# A nanobody against ribosome-binding factor A

The target is ribosome-binding factor A from an Acidobacteriota bacterium.

Target sequence: MVQFRRERLGDQLRVEIADLIQQAVRDPRVGFVTVTEVRMSPDLKHARVYVSILGDEEQTAESFAALQGSRGFLKSQIGHRLKLRYVPQLRFVLDETLDKSARIESLLKETYGEK

Starting nanobody, numbered sequentially along the chain: QVQLVESGGGLVQAGGSLRLSCAVSGRTSSIYAAGWFRQAPGKEREFVATINWGSGGALYADSVKGRFTISRDTAKNMVFLQMNSLKIEDTALYYCAVAVDPNTKKLLTPAGYAYWGQGTQVTVSS

Predicted complex (target, then binder):
């Protein structure tokens, strides 16, 4: 029951945060941001927002810093859109785990190779 | 659906400037990003620049950084590419393209763009 509510809120926040970043954060430094996942704390007071950013290392760092600076605005907008009694604190995290499935498949091929 | 028409191509001397325009029509509310690609004879279509339709943030290929500027006018549904300090190597057919999928990983490649114009030729002479 609690896990189901955490997952639903996380999924809902992923969609709303992505839309707010694209439509409302009017800051060119934010650039191209994909919200890949939102993980809620058990008490629903904190949201870990995983993002992928398009650009080289310098552009990614600039975009991430600008996104971090938008947290207050995003939290306020989330509160208005979702009419939440308590709006979770947002923590942005760069998503660097994109190829876990591919890595696992590579390891299996090495293990079960023809010799 | 989305339709794209490029204009502004032509013949220009090296070191010169040219401004490309792209008129976007149809279901423009679905635009996530707009970009420019180019294709020289015998080569694959390559990324030039892209702009986020919402934020206005832009990315450029290394070969054009500092010389080219992408911009957009969301009220008129126009995309522009200002090309300065043109080099012979910039000679190509230039395509405007629109992405509707917010998956940013593909935006530096043609696969990220669902709609394309017919292209406008840019020829840089010495």
């Amino acid at each position: 029951m609690v896990q189901f509510r955490r997952e639903r809120l996380g999924d809902q926040l992923r969609v709303e945060i992505a839309d707010l970043i694209q439509q409302a954060v009017r800051d060119p430094r934010v650039g191209f941001v994909t919200v890949t996942e939102v993980r809620m704390s058990p008490d629903l007071k904190h949201a870990r927002v995983y993002v992928s950013i398009l650009g080289d290392e310098e552009q990614t760092a600039e975009s991430f810093a600008a996104l971090q600076g938008s947290r207050g605005f995003l939290k306020s907008q989330i509160g208005h859109r979702l009419k939440l009694r308590y709006v979770p604190q947002l923590r942005f995290v760069l998503d660097e785990t994109l190829d876990k499935s591919a890595r696992i498949e590579s390891l299996l091929k090495e293990t079960y190779g023809e010799k | 659906q989305v339709q794209l028409v490029e204009s502004g191509g032509g013949l220009v001397q090296a070191g010169g400037s040219l401004r490309l325009s792209c008129a976007v029509s149809g279901r423009t509310s679905s635009i996530y990003a707009a970009g420019w690609f180019r294709q020289a004879p015998g080569k694959e279509r390559e990324f030039v620049a892209t702009i986020n339709w919402g934020s206005g943030g832009a990315l450029y290929a290394d070969s054009v950084k500092g010389r080219f500027t992408i911009s957009r006018d969301t009220a008129k549904n126009m995309v522009f590419l200002q090309m300065n300090s043109l080099k012979i190597e910039d000679t190509a057919l230039y395509y405007c393209a629109v992405a509707v999928d917010p998956n940013t990983k593909k935006l530096l490649t043609p696969a990220g763009y669902a709609y394309w114009g017919q292209g406008t030729q840019v020829t840089v002479s010495s």

All structures and outcomes here are computed predictions, untested by experiment.

## 1. Binder Gly54 and Gly57

With arginine in place of Gly54 and alanine in place of Gly57, the predicted consequence for complex formation is a loss. Both glycines, in CDR2, only graze the target. The arginine hydrogen-bonds to target Gln22 and Gln23 but brings its positive charge near target Arg26, while the alanine adds little contact. Binder Tyr32 and Asn52 lose their hydrogen bonds to Gln22, which may outweigh the gains. The starting nanobody remains the parent sequence.

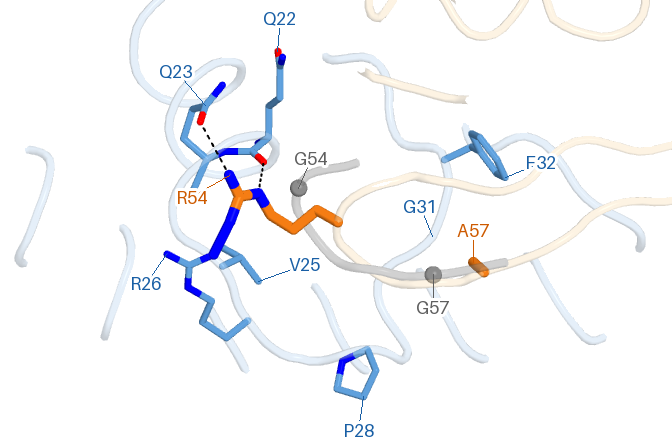
Arginine in place of Gly54 and alanine in place of Gly57, with old side chains gray, new ones orange and target residues, including Gln22, Gln23 and Arg26, blue. Dashes in these pictures mark polar contacts in a single prediction; only those that persist from model to model count as bonds in the text.

## 2. Binder Leu59 and Lys105

The mutant with glycine in place of Leu59 and isoleucine in place of Lys105 is predicted to bind far worse than the parent sequence. Leu59 in CDR2 rests against target Phe32 and Leu54, whereas Lys105 in CDR3 makes only glancing contact. Removing hydrophobic cover is a plausible cost, but the mutant cannot be placed reliably on the target, so its contacts are unknown.

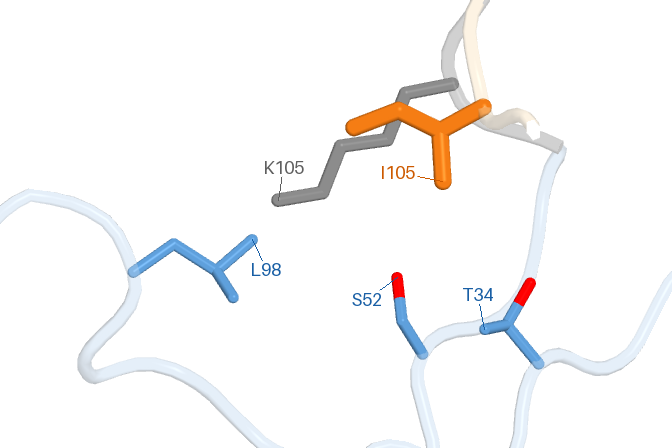
Isoleucine in place of Lys105, overlaid on the parent pose, with target Thr34, Ser52 and Leu98.

## 3. Binder Asn52 and Gly57

For serine in place of Asn52 and phenylalanine in place of Gly57, binding is expected to fall sharply. Asn52 in CDR2 hydrogen-bonds to target Gln22 and the backbone of target Gly31, and the shorter serine makes neither bond. The phenylalanine meets target Gly31, Phe32 and Gln59, but the pose shifts. Either swap could be responsible.

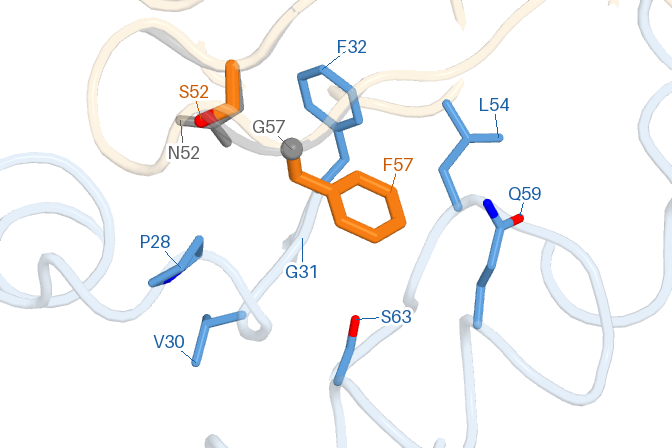
Serine in place of Asn52 and phenylalanine in place of Gly57, with the parent overlaid on the new pose near target Gly31, Phe32 and Gln59.

## 4. Binder Ala58 and Thr104

Threonine in place of Ala58 and valine in place of Thr104 bring a predicted gain in complex formation. Thr104 in CDR3 lies against target Phe32 and Leu54 and hydrogen-bonds to target Thr34. Valine, similar in shape but nonpolar, keeps that packing, adds target Val33 and bonds to Thr34 through its own backbone. Binder Thr58 only skims the surface, so valine seems the likelier contributor, though neither swap is tested alone. This mutant becomes the parent sequence.

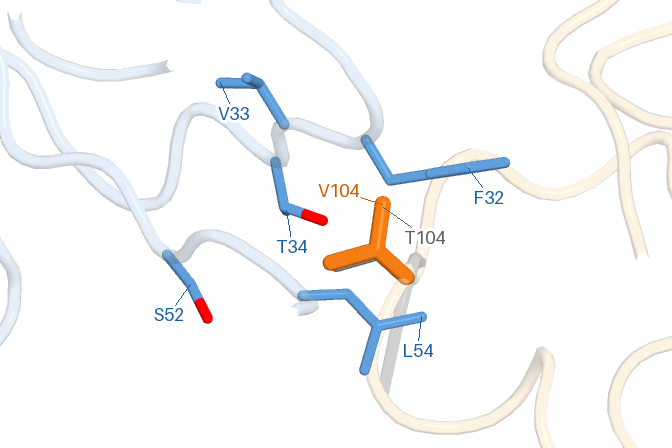
Valine in place of Thr104, with the parent overlaid on the new pose near target Phe32, Val33, Thr34 and Leu54.

## 5. Binder Tyr32

Compared with the parent sequence, the mutant with phenylalanine in place of Tyr32 is predicted to bind better. Without its hydroxyl, this CDR1 residue gives up a hydrogen bond to the backbone of target Val33 but keeps its packing and backbone bond with target Gln22. Binder Val104 now contacts target Ile53, and binder Lys105 bonds to that residue's backbone, suggesting that CDR3 settles more closely. The swap joins the parent sequence.

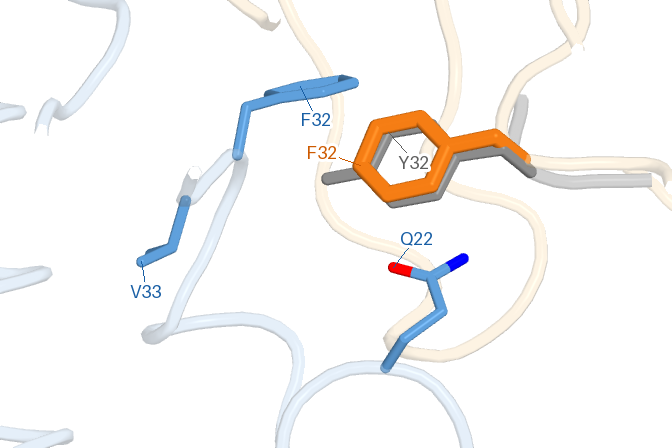
Phenylalanine in place of binder Tyr32, with target Gln22, Phe32 and Val33.

## 6. Binder Gly54

For leucine in place of Gly54, binding is expected to drop steeply. The glycine brushes target Gln22 and Arg26, whereas leucine presses against target Gln23 and Arg26. However, binder Phe32 and Asn52 lose their hydrogen bonds to Gln22, and binder Ser55 loses its bond to the backbone of target Gly31. The added bulk appears to lever these neighbors out of position.

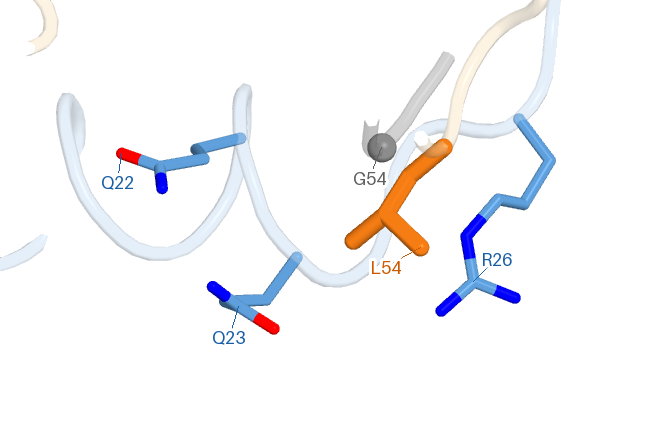
Leucine in place of Gly54, with target Gln22, Gln23 and Arg26.

## 7. Binder Gly54

With histidine in place of Gly54, the computed effect on complex formation is a large loss. Its polar ring lies against target Gln22, Gln23 and Arg26 and hydrogen-bonds to Gln23, yet the same neighboring bonds disappear as with leucine. Since such different side chains fare alike, the position probably needs glycine's small size or backbone freedom.

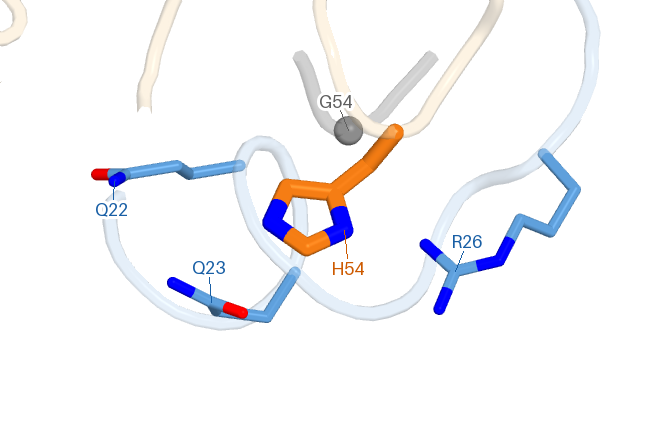
Histidine in place of Gly54, with target Gln22, Gln23 and Arg26.

## 8. Binder Leu107

The mutant with arginine in place of Leu107 is modelled as binding far worse than the parent sequence. Either side chain at this CDR3 position contacts target Phe32 and Leu54, but a charged group probably suits that nonpolar surface poorly. Binder Val104 and Lys105 also let go of target Ile53, and binder Ser55 of target Gly31.

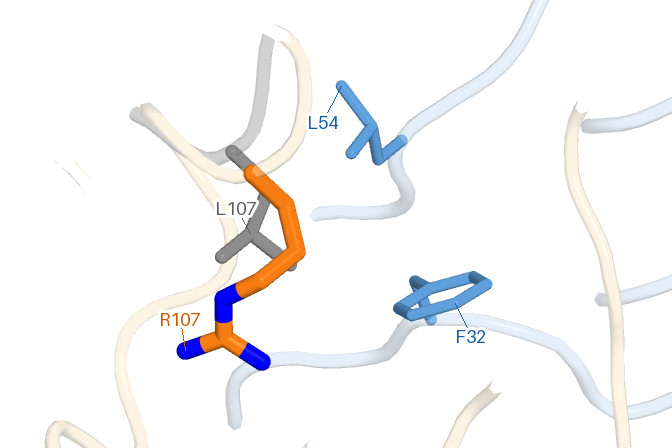
Arginine in place of Leu107, with target Phe32 and Leu54.

## 9. Binder Gly57

For tyrosine in place of Gly57, binding is expected to fall. The ring covers target Gly31 and Phe32, which glycine scarcely reaches, but binder Ser55 loses its hydrogen bond to Gly31. The extra packing apparently does not repay the disturbance to CDR2.

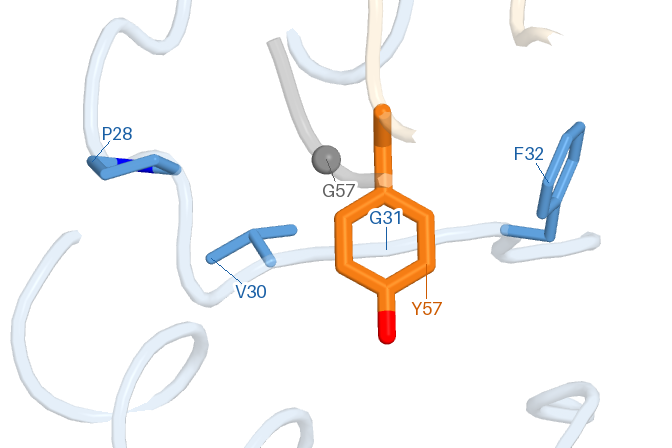
Tyrosine in place of Gly57, with target Pro28, Val30, Gly31 and Phe32.

## 10. Binder Val104 and Leu108

Serine in place of Val104 and arginine in place of Leu108 bring a large predicted loss in complex formation. Valine spans target Phe32, Val33, Ile53 and Leu54, whereas serine holds no lasting contact. Binder Leu108 leans on target Leu54, which arginine only grazes. Both swaps strip hydrophobic contact from CDR3, a likely cause, although their shares cannot be separated.

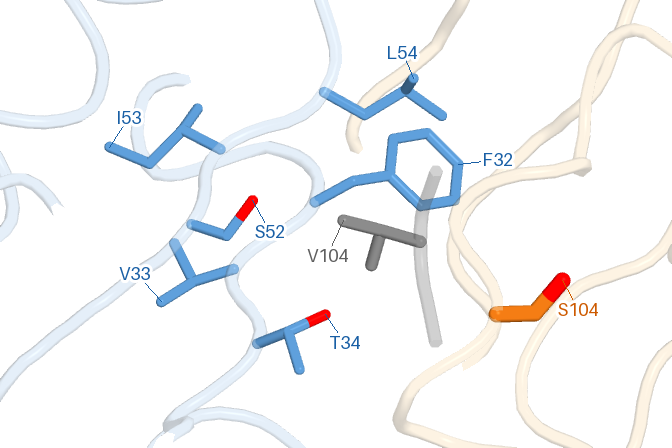
Serine in place of Val104, with target Phe32, Val33, Thr34, Ile53 and Leu54.

## 11. Binder Ser55

Against the parent sequence, the mutant with phenylalanine in place of Ser55 has far worse predicted binding. This CDR2 serine hydrogen-bonds to the backbone of target Gly31. Phenylalanine has no hydroxyl to do so and lies against target Gln22 instead, apparently a poor exchange.

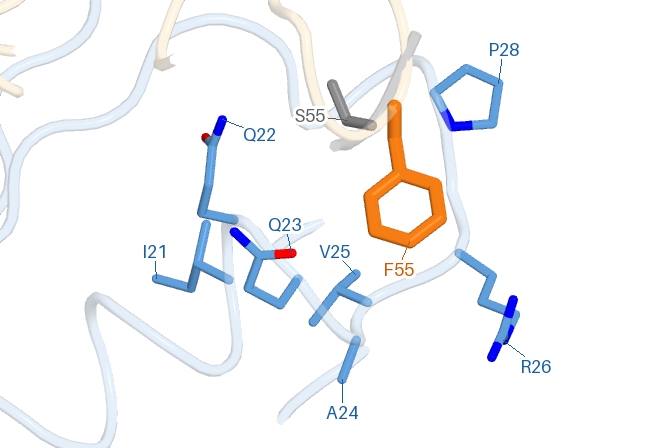
Phenylalanine in place of Ser55, with target Ile21, Gln22, Val25 and Arg26.

## 12. Binder Pro102

For leucine in place of Pro102, binding is expected to weaken greatly. Both residues hydrogen-bond through their backbone to target Thr34, so the local contacts do not explain the result. Proline's ring may hold CDR3 in shape, and the loss of the bond between binder Ser55 and target Gly31 hints at a wider disturbance.

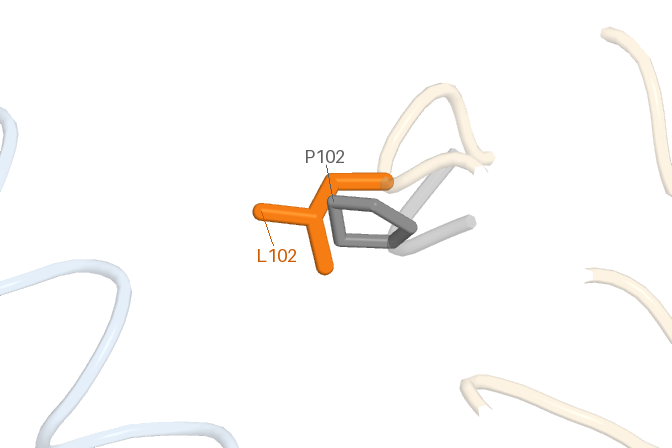
Leucine in place of Pro102, with no target residue near enough to be drawn.

## 13. Binder Gly54 and Gly56

With arginine in place of Gly54 and serine in place of Gly56, the predicted consequence for complex formation is a large loss. Arginine again engages target Gln23, while serine loses glycine's faint contact with target Pro28. The pose shifts, and the bonds to target Gln22 and Gly31 break as in mutants 6 and 7. This fits a need for glycine at binder position 54, though the serine may contribute.

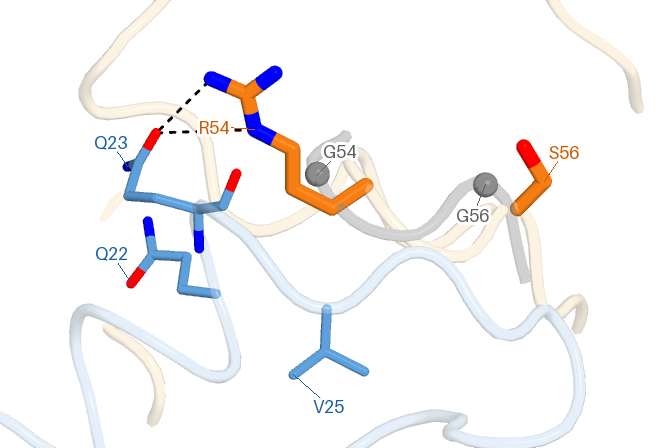
Arginine in place of Gly54 and serine in place of Gly56, with target Gln22, Gln23 and Val25.

## 14. Binder Ser55 and Asn103

The mutant with phenylalanine in place of Ser55 and aspartate in place of Asn103 is predicted to bind far worse than the parent sequence. The ring nestles among target Ile21, Gln22, Val25, Arg26 and Val30, but serine's bond to target Gly31 is gone, as are the CDR3 contacts with target Ile53. Binder residue 103 only skims target Thr34 in either form. Mutant 11 suggests that the phenylalanine alone could explain the loss.

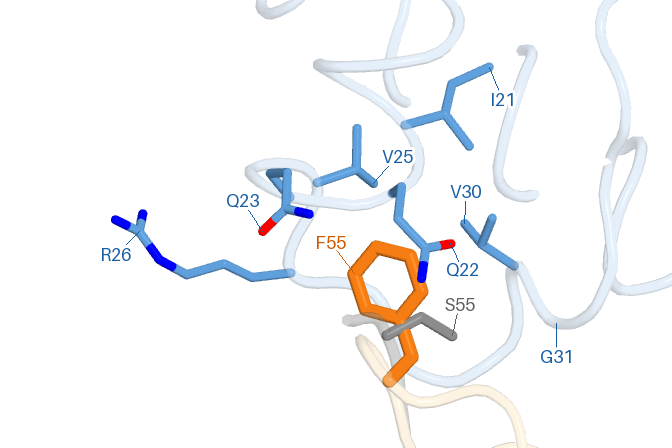
Phenylalanine in place of Ser55, with target Ile21, Gln22, Val25, Arg26 and Val30.

## 15. Binder Gly56 and Thr58

For isoleucine in place of Gly56 and proline in place of Thr58, binding is expected to fall sharply. Their marginal contacts, with target Pro28 and Phe32 respectively, are unchanged and explain little. Both swaps restrict the backbone and may reshape CDR2, where Ser55 again loses its bond to target Gly31.

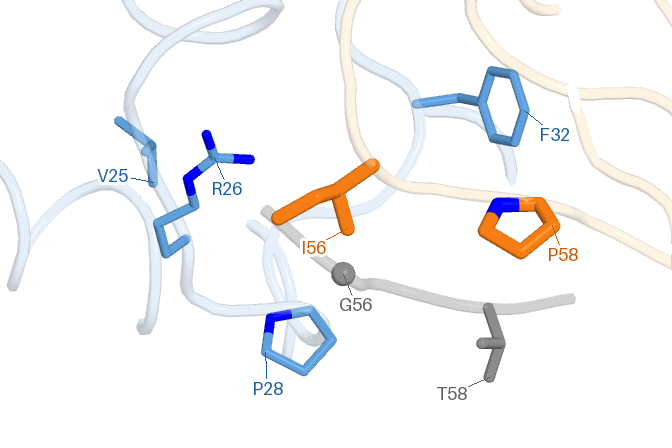
Isoleucine in place of Gly56 and proline in place of Thr58, with target Val25, Arg26, Pro28 and Phe32.

## What the target asks of a binder

The best design is mutant 5, which carries phenylalanine in place of Tyr32, threonine in place of Ala58 and valine in place of Thr104. It is predicted to bind far better than the starting nanobody, and its interface is modelled with confidence.

Final sequence: QVQLVESGGGLVQAGGSLRLSCAVSGRTSSIFAAGWFRQAPGKEREFVATINWGSGGTLYADSVKGRFTISRDTAKNMVFLQMNSLKIEDTALYYCAVAVDPNVKKLLTPAGYAYWGQGTQVTVSS

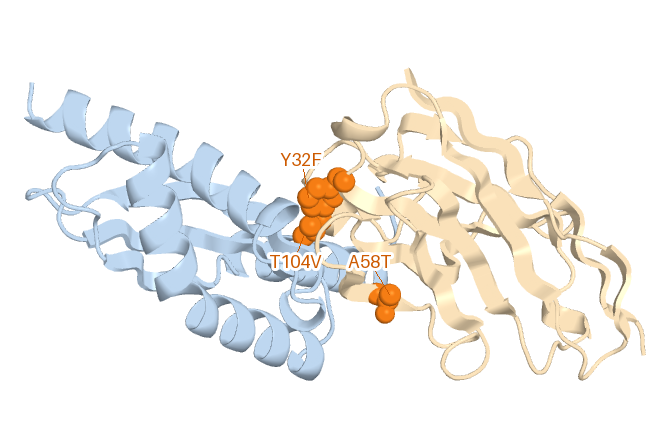
The whole final complex, with the target pale blue, the binder pale orange and side chains that differ from the start as orange spheres.

The predictions favor nonpolar cover for the target strands bearing Phe32 and Leu54. Binder Val104, Leu107, Leu108 and Leu59 provide it, helped by Thr50. Around this patch, the backbones of binder Pro102 and Val104 bond to target Thr34, while binder Lys105 bonds to the backbone of target Ile53 and forms a salt bridge with target Asp99.

At target Gln22 and Gly31, the predictions favor small polar partners, with binder Asn52 bonding to both and Ser55 to Gly31. Binder position 32 also holds Gln22, and phenylalanine is preferred there to tyrosine.

The predictions disfavor charge in place of binder Leu107, an aromatic ring in place of Ser55 and leucine in place of Pro102. They favor keeping the CDR2 glycines, most clearly Gly54, because the new contacts made by larger side chains repeatedly come at the expense of existing hydrogen bonds.